A nanobody at the active site of thioredoxin

How does a protein grip a surface that mixes exposed hydrophobic groups, bare backbone and charge? That was the problem posed by the active-site face of a thioredoxin from the Terrabacteria group, where any polar group a binder buried would need a partner to replace water.

The target sequence: MEKEISSYEEFKEEIKEGTVLVDFYAIWCGPCQMLSPIIEEIANEHPEIKVLRVNTDKVQEAAAAYNIYSIPTLLYFKDGNLVDQSVGYRPKNSILAFLKIK

The starting nanobody: EVQLVESGGGLVQAGGSLRLSCAASGRTSSIDVMGWFRQAPGKERTFVARIRVSSGSTYYADSVKGRFTISRDNAKNTVYLQMNSLKPEDTAIYYCAALAWVSPTAQRIYWGQGTQVTVSS

Computed backbone of the complex, before any changes:
């Protein structure tokens, strides 16, 4: 289930627990648009993963807090701790490996 | 880096017209898309229009279709927003934005400082 984040306060709440994948994007970013359907597929196939989408031009504080300067950027959280980060488009199998799903 | 400087904002009566300009400098050859967003007081920033550099393809928010036109001149480093039939609801700070490639798979968004447009009734 994908969730669009509307504030930095909401972002902080949503990353506190469980397995969380965050997709930082901008609306007219070409590689972000290519990544979006792949993230949606993963969200549908793996309901145990909380998938968040953050529009960097609306939720600038969240992007600043994690130094997100390039998009798309994926952050992977486990129980509130940032585990890994990935910058740029990558195909589905590479994202599954990033999430440690076989 | 990319720097963006807007100009052309001001006060205009409803029904009037304004033309905004945005000059890009720096690493302008990496720019993929240029466009305009706006932010009214107390509101979130919202999309207005964009133009893709390579194709000249344009896209508009529904609220401005038929009234606003985005264009880019032969200099290729300046985009314009022609705003016609202005309404009080168009009152906002207008921001120029550019999406530029930073790698084959990633882009960065750059913002201008903004220019105020005020439409009085």
């Amino acid at each position: 289930m994908e969730k669009e984040i509307s504030s930095y306060e909401e972002f902080k709440e949503e990353i506190k627990e469980g397995t969380v994948l965050v997709d930082f994007y901008a609306i007219w970013c070409g590689p972000c648009q290519m990544l979006s359907p792949i993230i949606e597929e993963i969200a549908n196939e793996h309901p145990e993963i909380k998938v968040l989408r953050v529009n960097t031009d609306k939720v600038q504080e969240a992007a600043a807090a994690y130094n997100i300067y390039s998009i798309p950027t994926l952050l992977y959280f486990k129980d509130g701790n940032l585990v890994d980060q990935s910058v740029g488009y990558r195909p589905k199998n590479s994202i599954l490996a990033f999430l440690k799903i076989k | 880096e990319v720097q963006l400087v807007e100009s052309g904002g001001g006060l205009v009566q409803a029904g009037g017209s304004l033309r905004l300009s945005c000059a890009a400098s720096g690493r302008t050859s990496s720019i993929d898309v240029m466009g305009w967003f706006r932010q009214a007081p107390g509101k979130e920033r919202t999309f207005v229009a964009r133009i893709r550099v390579s194709s000249g393809s344009t896209y508009y928010a529904d609220s401005v279709k038929g009234r606003f036109t985005i264009s880019r001149d032969n200099a290729k480093n300046t985009v314009y927003l022609q705003m016609n039939s202005l309404k009080p609801e168009d009152t906002a700070i207008y921001y120029c934005a550019a999406l530029a490639w930073v790698s084959p798979t990633a882009q960065r968004i750059y913002w201008g400082q903004g220019t105020q447009v005020t439409v009085s009734s």

Every structure and binding effect described here was computed, and none was measured. Numbering runs sequentially along each chain, not by an antibody scheme. Each trial changed the parent sequence, the best nanobody so far, and was compared with it.

The first trial changed leucine 99 to lysine in CDR3, where the leucine lay against the target's Trp28 and Cys29. This was predicted to destabilize the complex severely. No reliable binding geometry emerged, plausibly because a charged amine is costly to bury against a nonpolar patch.

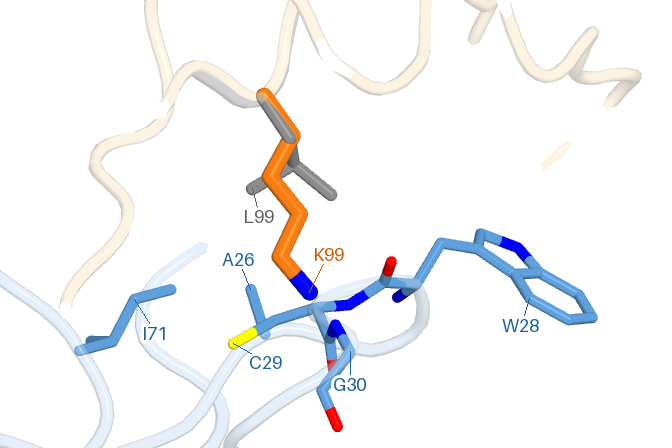
Leucine 99 to lysine, overlaid on the parent's pose near target Trp28 and Cys29, with old side chains gray, new ones orange and target residues blue. The close-ups each come from a single predicted structure, whose polar contacts are dashed; the text counts only contacts that most of the models share.

The second trial combined threonine 105 to valine with glutamine 107 to phenylalanine, both in CDR3. The threonine touched the target's Gly88 and Tyr89, pairing backbones with Tyr89. The glutamine touched target Pro31, hydrogen-bonded to the backbone of Gly30 and paired backbones with Ile71. Predicted binding diminished sharply, and the model could not place the nanobody with confidence. Either change might have disturbed the backbone pairing.

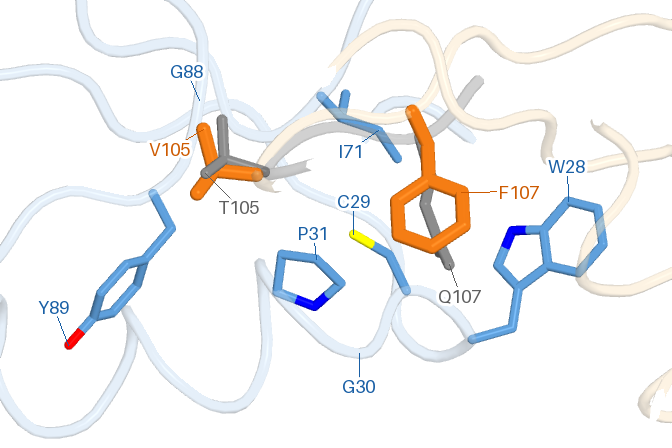
Threonine 105 to valine and glutamine 107 to phenylalanine, with target Gly30, Pro31, Ile71 and Tyr89.

Next came arginine 52 to valine and tyrosine 59 to tryptophan in CDR2, with glutamine 107 to asparagine. The arginine grazed the target's Trp28, the tyrosine rested on it, and the glutamine bridged Gly30, Pro31 and Ile71. Together they were predicted to destabilize the complex greatly. With no dependable structure, the cause remained open.

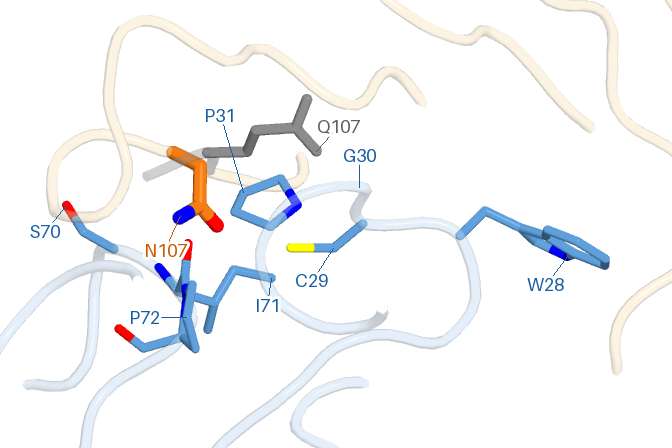
Glutamine 107 to asparagine, overlaid on the parent's pose beside target Gly30, Pro31 and Ile71.

The fourth trial changed valine 102 to tyrosine, at a CDR3 position that only brushed the target's Ser70. This was predicted to diminish binding drastically and left the binding mode uncertain. So light a contact hardly explained the loss, though the large ring may have crowded the loop.

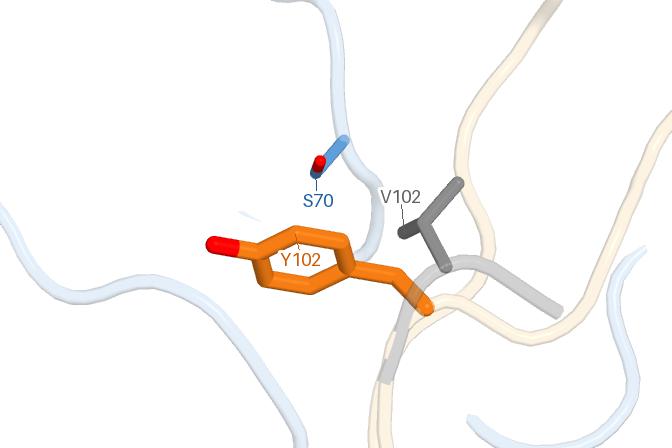
Valine 102 to tyrosine beside target Ser70.

The fifth trial took tyrosine 59 to tryptophan alone, replacing a ring that rested on the target's Trp28. Predicted binding was essentially unchanged. The new ring met Trp28 too, so either aromatic seemed to serve, and suspicion for the third trial shifted toward positions 52 and 107.

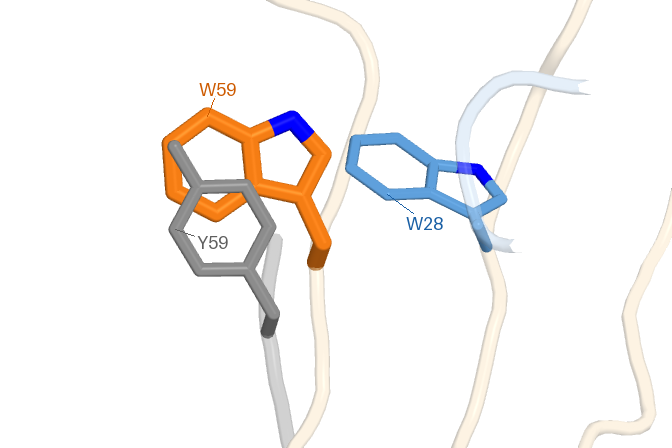
Tyrosine 59 to tryptophan beside target Trp28.

The sixth trial joined arginine 50 to tyrosine, arginine 52 to asparagine and valine 102 to isoleucine. In CDR2, Arg50 lay against the target's Trp28 and Arg52 skimmed it, while Val102 grazed target Ser70. The set was predicted to destabilize the complex badly, and no trustworthy arrangement appeared. Arginine can stack on an indole ring, so losing the arginines may have mattered.

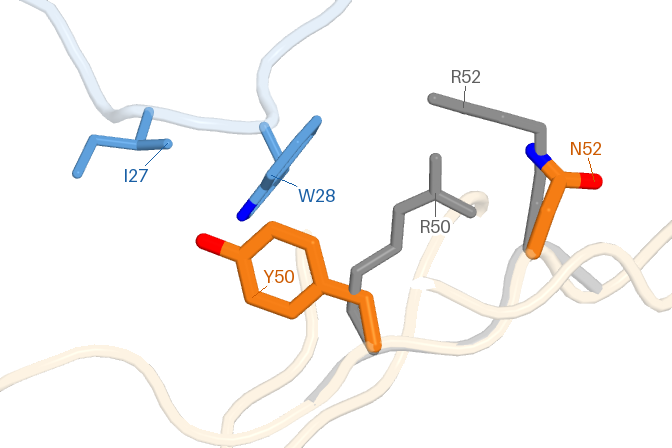
Arginine 50 to tyrosine and arginine 52 to asparagine, overlaid on the parent's pose near target Ile27 and Trp28.

The seventh trial stayed within CDR3: leucine 99 to phenylalanine, threonine 105 to glycine and arginine 108 to phenylalanine. The old residues touched the target's Trp28 and Cys29, Gly88 and Tyr89, and Tyr69, respectively. These changes were predicted to diminish binding. Both phenylalanines kept the old partners, and Phe99 also reached target Ala26. Gly105 retained the backbone bond to target Tyr89 but lost the packing, a possible source of the decline.

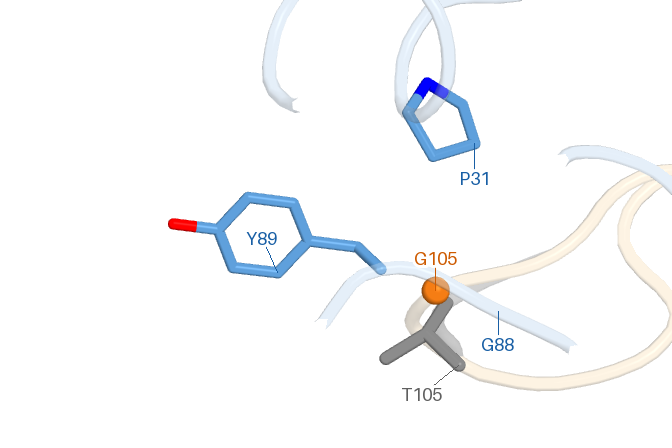
Threonine 105 to glycine, with target Pro31, Gly88 and Tyr89.

The eighth trial changed glutamine 107 to leucine, at the residue contacting the target's Gly30, Pro31 and Ile71. The predicted stability of the complex hardly moved. Leucine gave up the Gly30 hydrogen bond, lay against Cys29 and Pro31, and preserved the backbone pairing with Ile71. The amide was apparently dispensable, or the added packing compensated.

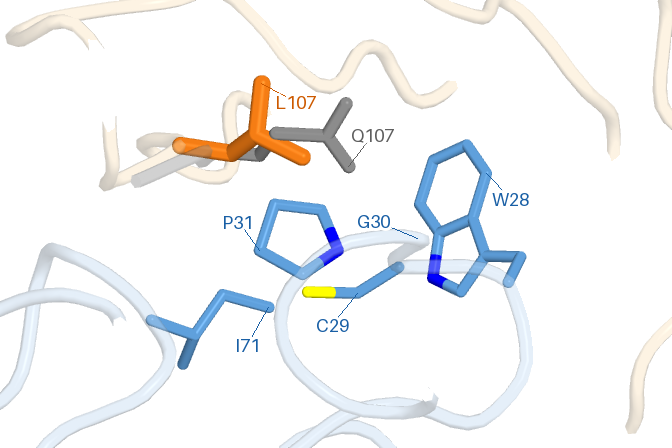
Glutamine 107 to leucine, with target Cys29, Gly30, Pro31 and Ile71.

The ninth trial changed isoleucine 109 to lysine, at a CDR3 position with no persistent target contact. This was predicted to boost binding. The lysine lay against the target's Asp57 and formed a salt bridge with it, so its reach and positive charge probably accounted for the gain. This variant became the parent sequence.

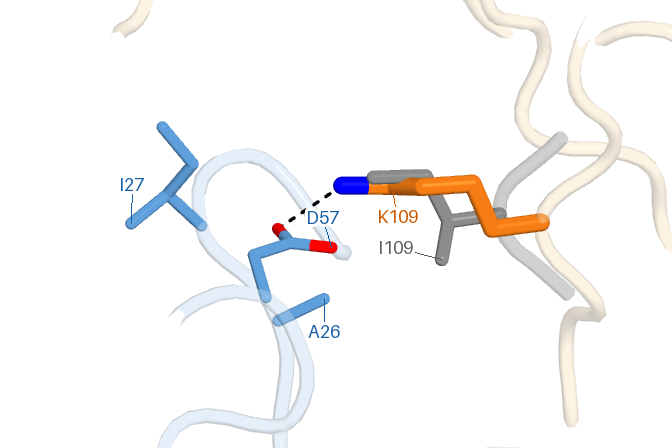
Isoleucine 109 to lysine, with target Ala26, Ile27 and Asp57.

The tenth trial paired valine 102 to isoleucine with glutamine 107 to glutamate. The valine brushed the target's Ser70, and the glutamine now held just Pro31 and the Ile71 backbone. Binding was predicted to stay about level. Isoleucine settled more fully against Ser70, and glutamate, shaped much like glutamine, kept the same contacts. Neither change was carried forward.

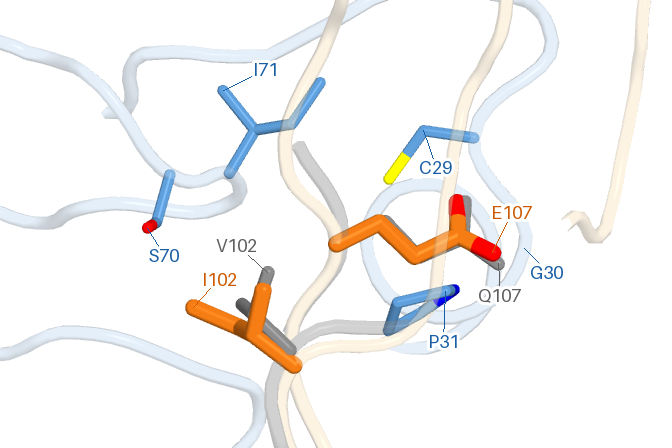
Valine 102 to isoleucine and glutamine 107 to glutamate, with target Pro31, Ser70 and Ile71.

The eleventh trial brought arginine 52 to glutamine, leucine 99 to isoleucine and threonine 105 to aspartate. On the target, the arginine skimmed Trp28, the leucine covered Trp28 and Cys29, and the threonine met Gly88 and Tyr89. The combination was predicted to destabilize the complex. Gln52 made no lasting contact, the other two kept their partners, and the binder's Gln107 regained its bond to target Gly30. These small shifts did little to explain the loss.

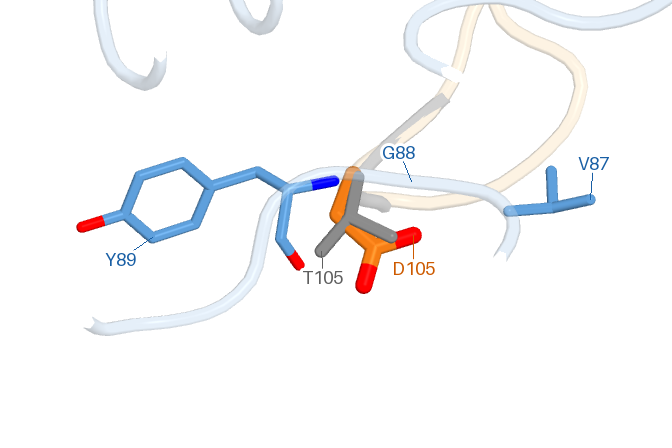
Threonine 105 to aspartate, with target Val87, Gly88 and Tyr89.

The twelfth trial changed arginine 52 to leucine and glutamine 107 to tryptophan, one at the edge of the target's Trp28, the other against Pro31 and Ile71. The pair was predicted to diminish binding steeply, leaving no credible placement. A bulky ring at 107 may have obstructed the backbone pairing, but the missing arginine was an equally possible cause.

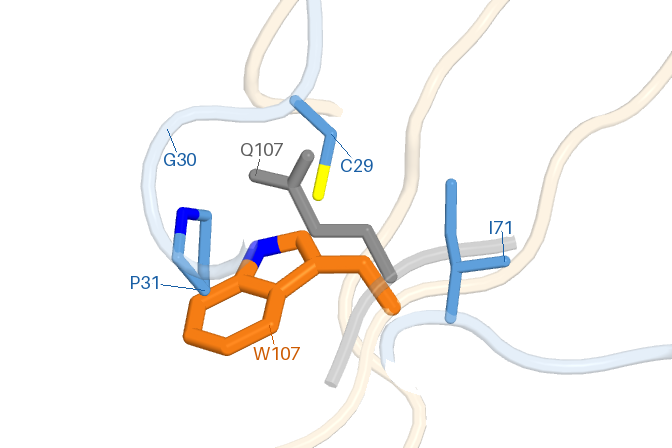
Glutamine 107 to tryptophan, with target Cys29, Gly30, Pro31 and Ile71.

The thirteenth trial combined valine 33 to threonine in CDR1 with tryptophan 101 to phenylalanine and glutamine 107 to glutamate in CDR3. The valine grazed the target's Trp28, the other two rested on Pro31, and the glutamine also paired with Ile71. This set was predicted to stabilize the complex. Thr33 sat more closely against Trp28, Phe101 and Glu107 kept the old contacts, and the binder's Arg52 gained a hydrogen bond to target Gln33. A better fit around the active site seemed likely, though no single change could be credited. All three entered the parent sequence.

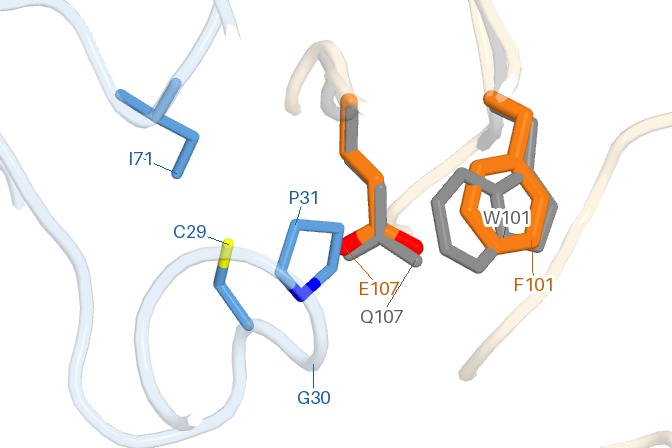
Tryptophan 101 to phenylalanine and glutamine 107 to glutamate, with target Cys29, Gly30, Pro31 and Ile71.

The fourteenth trial changed arginine 52 to asparagine and, in CDR3, alanine 97 to proline and alanine 106 to glutamate. The arginine now hydrogen-bonded to the target's Gln33 and Trp28 backbone. Ala97 touched Trp28, while Ala106 lightly contacted target Pro31, Ser70, Ile71, Val87 and Gly88. Predicted binding diminished greatly. Asn52 lost the arginine's bonds, Pro97 stayed on Trp28, and the binder's Phe47 left target Ile27. Glu106 bonded to Ser70 and touched Val87, while the binder's Glu107 and Arg108 engaged target Gly30 and Tyr69. Those gains perhaps could not repay the lost bonds or the cost of a charge in tight quarters.

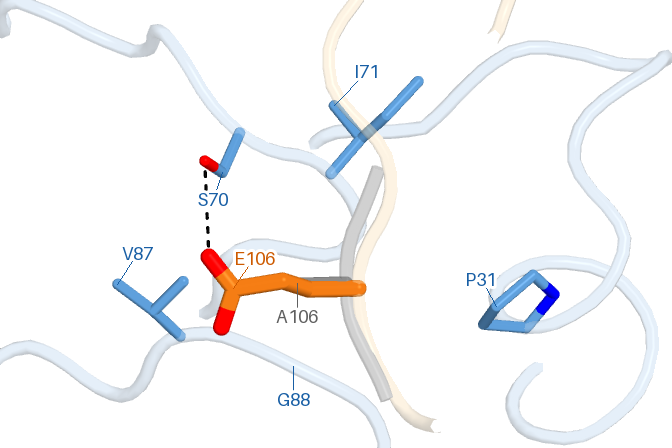
Alanine 106 to glutamate, with target Pro31, Ser70, Ile71, Val87 and Gly88.

The fifteenth trial made the changes valine 102 to proline, threonine 105 to asparagine and arginine 108 to serine. The valine and arginine skimmed the target's Ser70 and Tyr69, and the threonine held Gly88 and Tyr89. A large destabilization was predicted, with no convincing structure for the complex. Proline may have distorted CDR3, but its effect was not isolated.

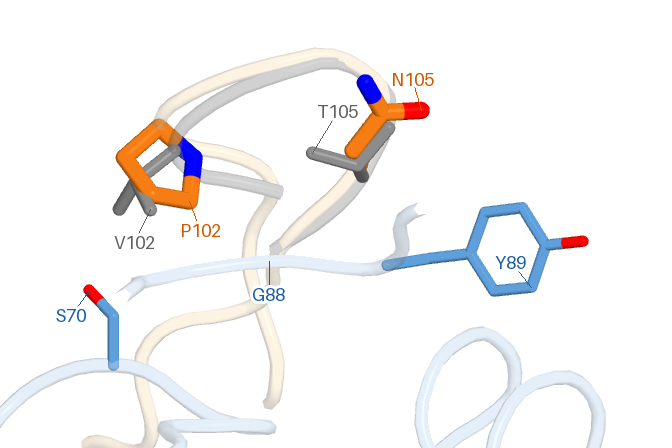
Valine 102 to proline and threonine 105 to asparagine, with target Ser70, Gly88 and Tyr89.

The sixteenth trial changed methionine 34 to lysine in CDR1 and serine 54 to glycine in CDR2. The methionine brushed the target's Trp28, and the serine had no regular partner. The pair was predicted to boost binding and was kept. Lys34 still only brushed Trp28 and Gly54 found no steady partner, so the contacts did not explain the gain.

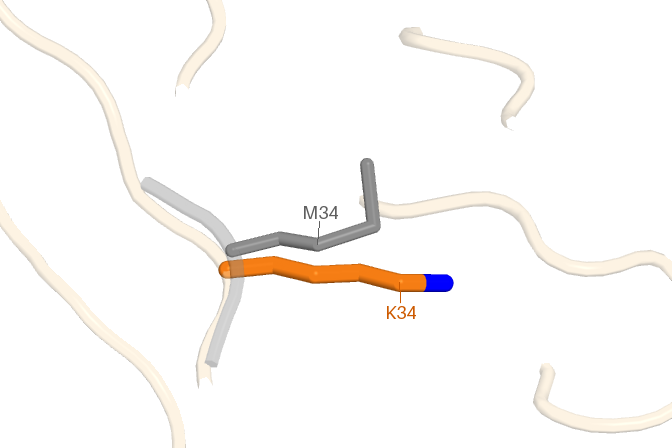
Methionine 34 to lysine, with no target residue near enough to be drawn.

That variant was the best overall, carrying Thr33, Lys34, Gly54, Phe101, Glu107 and Lys109. It was predicted to bind far better than the starting nanobody, with a confidently modelled interface.

The final sequence: EVQLVESGGGLVQAGGSLRLSCAASGRTSSIDTKGWFRQAPGKERTFVARIRVGSGSTYYADSVKGRFTISRDNAKNTVYLQMNSLKPEDTAIYYCAALAFVSPTAERKYWGQGTQVTVSS

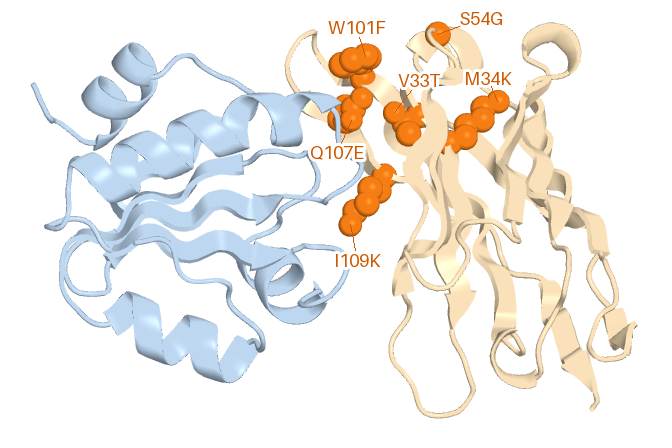
The whole final complex, with the target pale blue, the binder pale orange and side chains that differ from the start as orange spheres.

What, then, did this target want? The predictions favored enclosing its Trp28 with the binder's small Thr33 and Ala97, aromatic Phe37 and Phe47, long Arg50 and nonpolar Leu99, with Arg52 hydrogen-bonding alongside. They favored an aromatic ring at binder position 101 on target Pro31, and CDR3 backbone pairing from Thr105 to target Tyr89 and from position 107 to target Ile71. Glutamine, leucine and glutamate all appeared acceptable at 107. The clearest single gain came from a long positive side chain at 109, which in the final model bridged to target Asp57, hydrogen-bonded to Thr56 and lay against Trp28.

The predictions argued most directly against lysine at binder position 99 and tyrosine at 102. Replacing Arg52 or Thr105, or putting an aromatic ring at 107, also consistently accompanied weaker predicted binding, though always alongside other changes.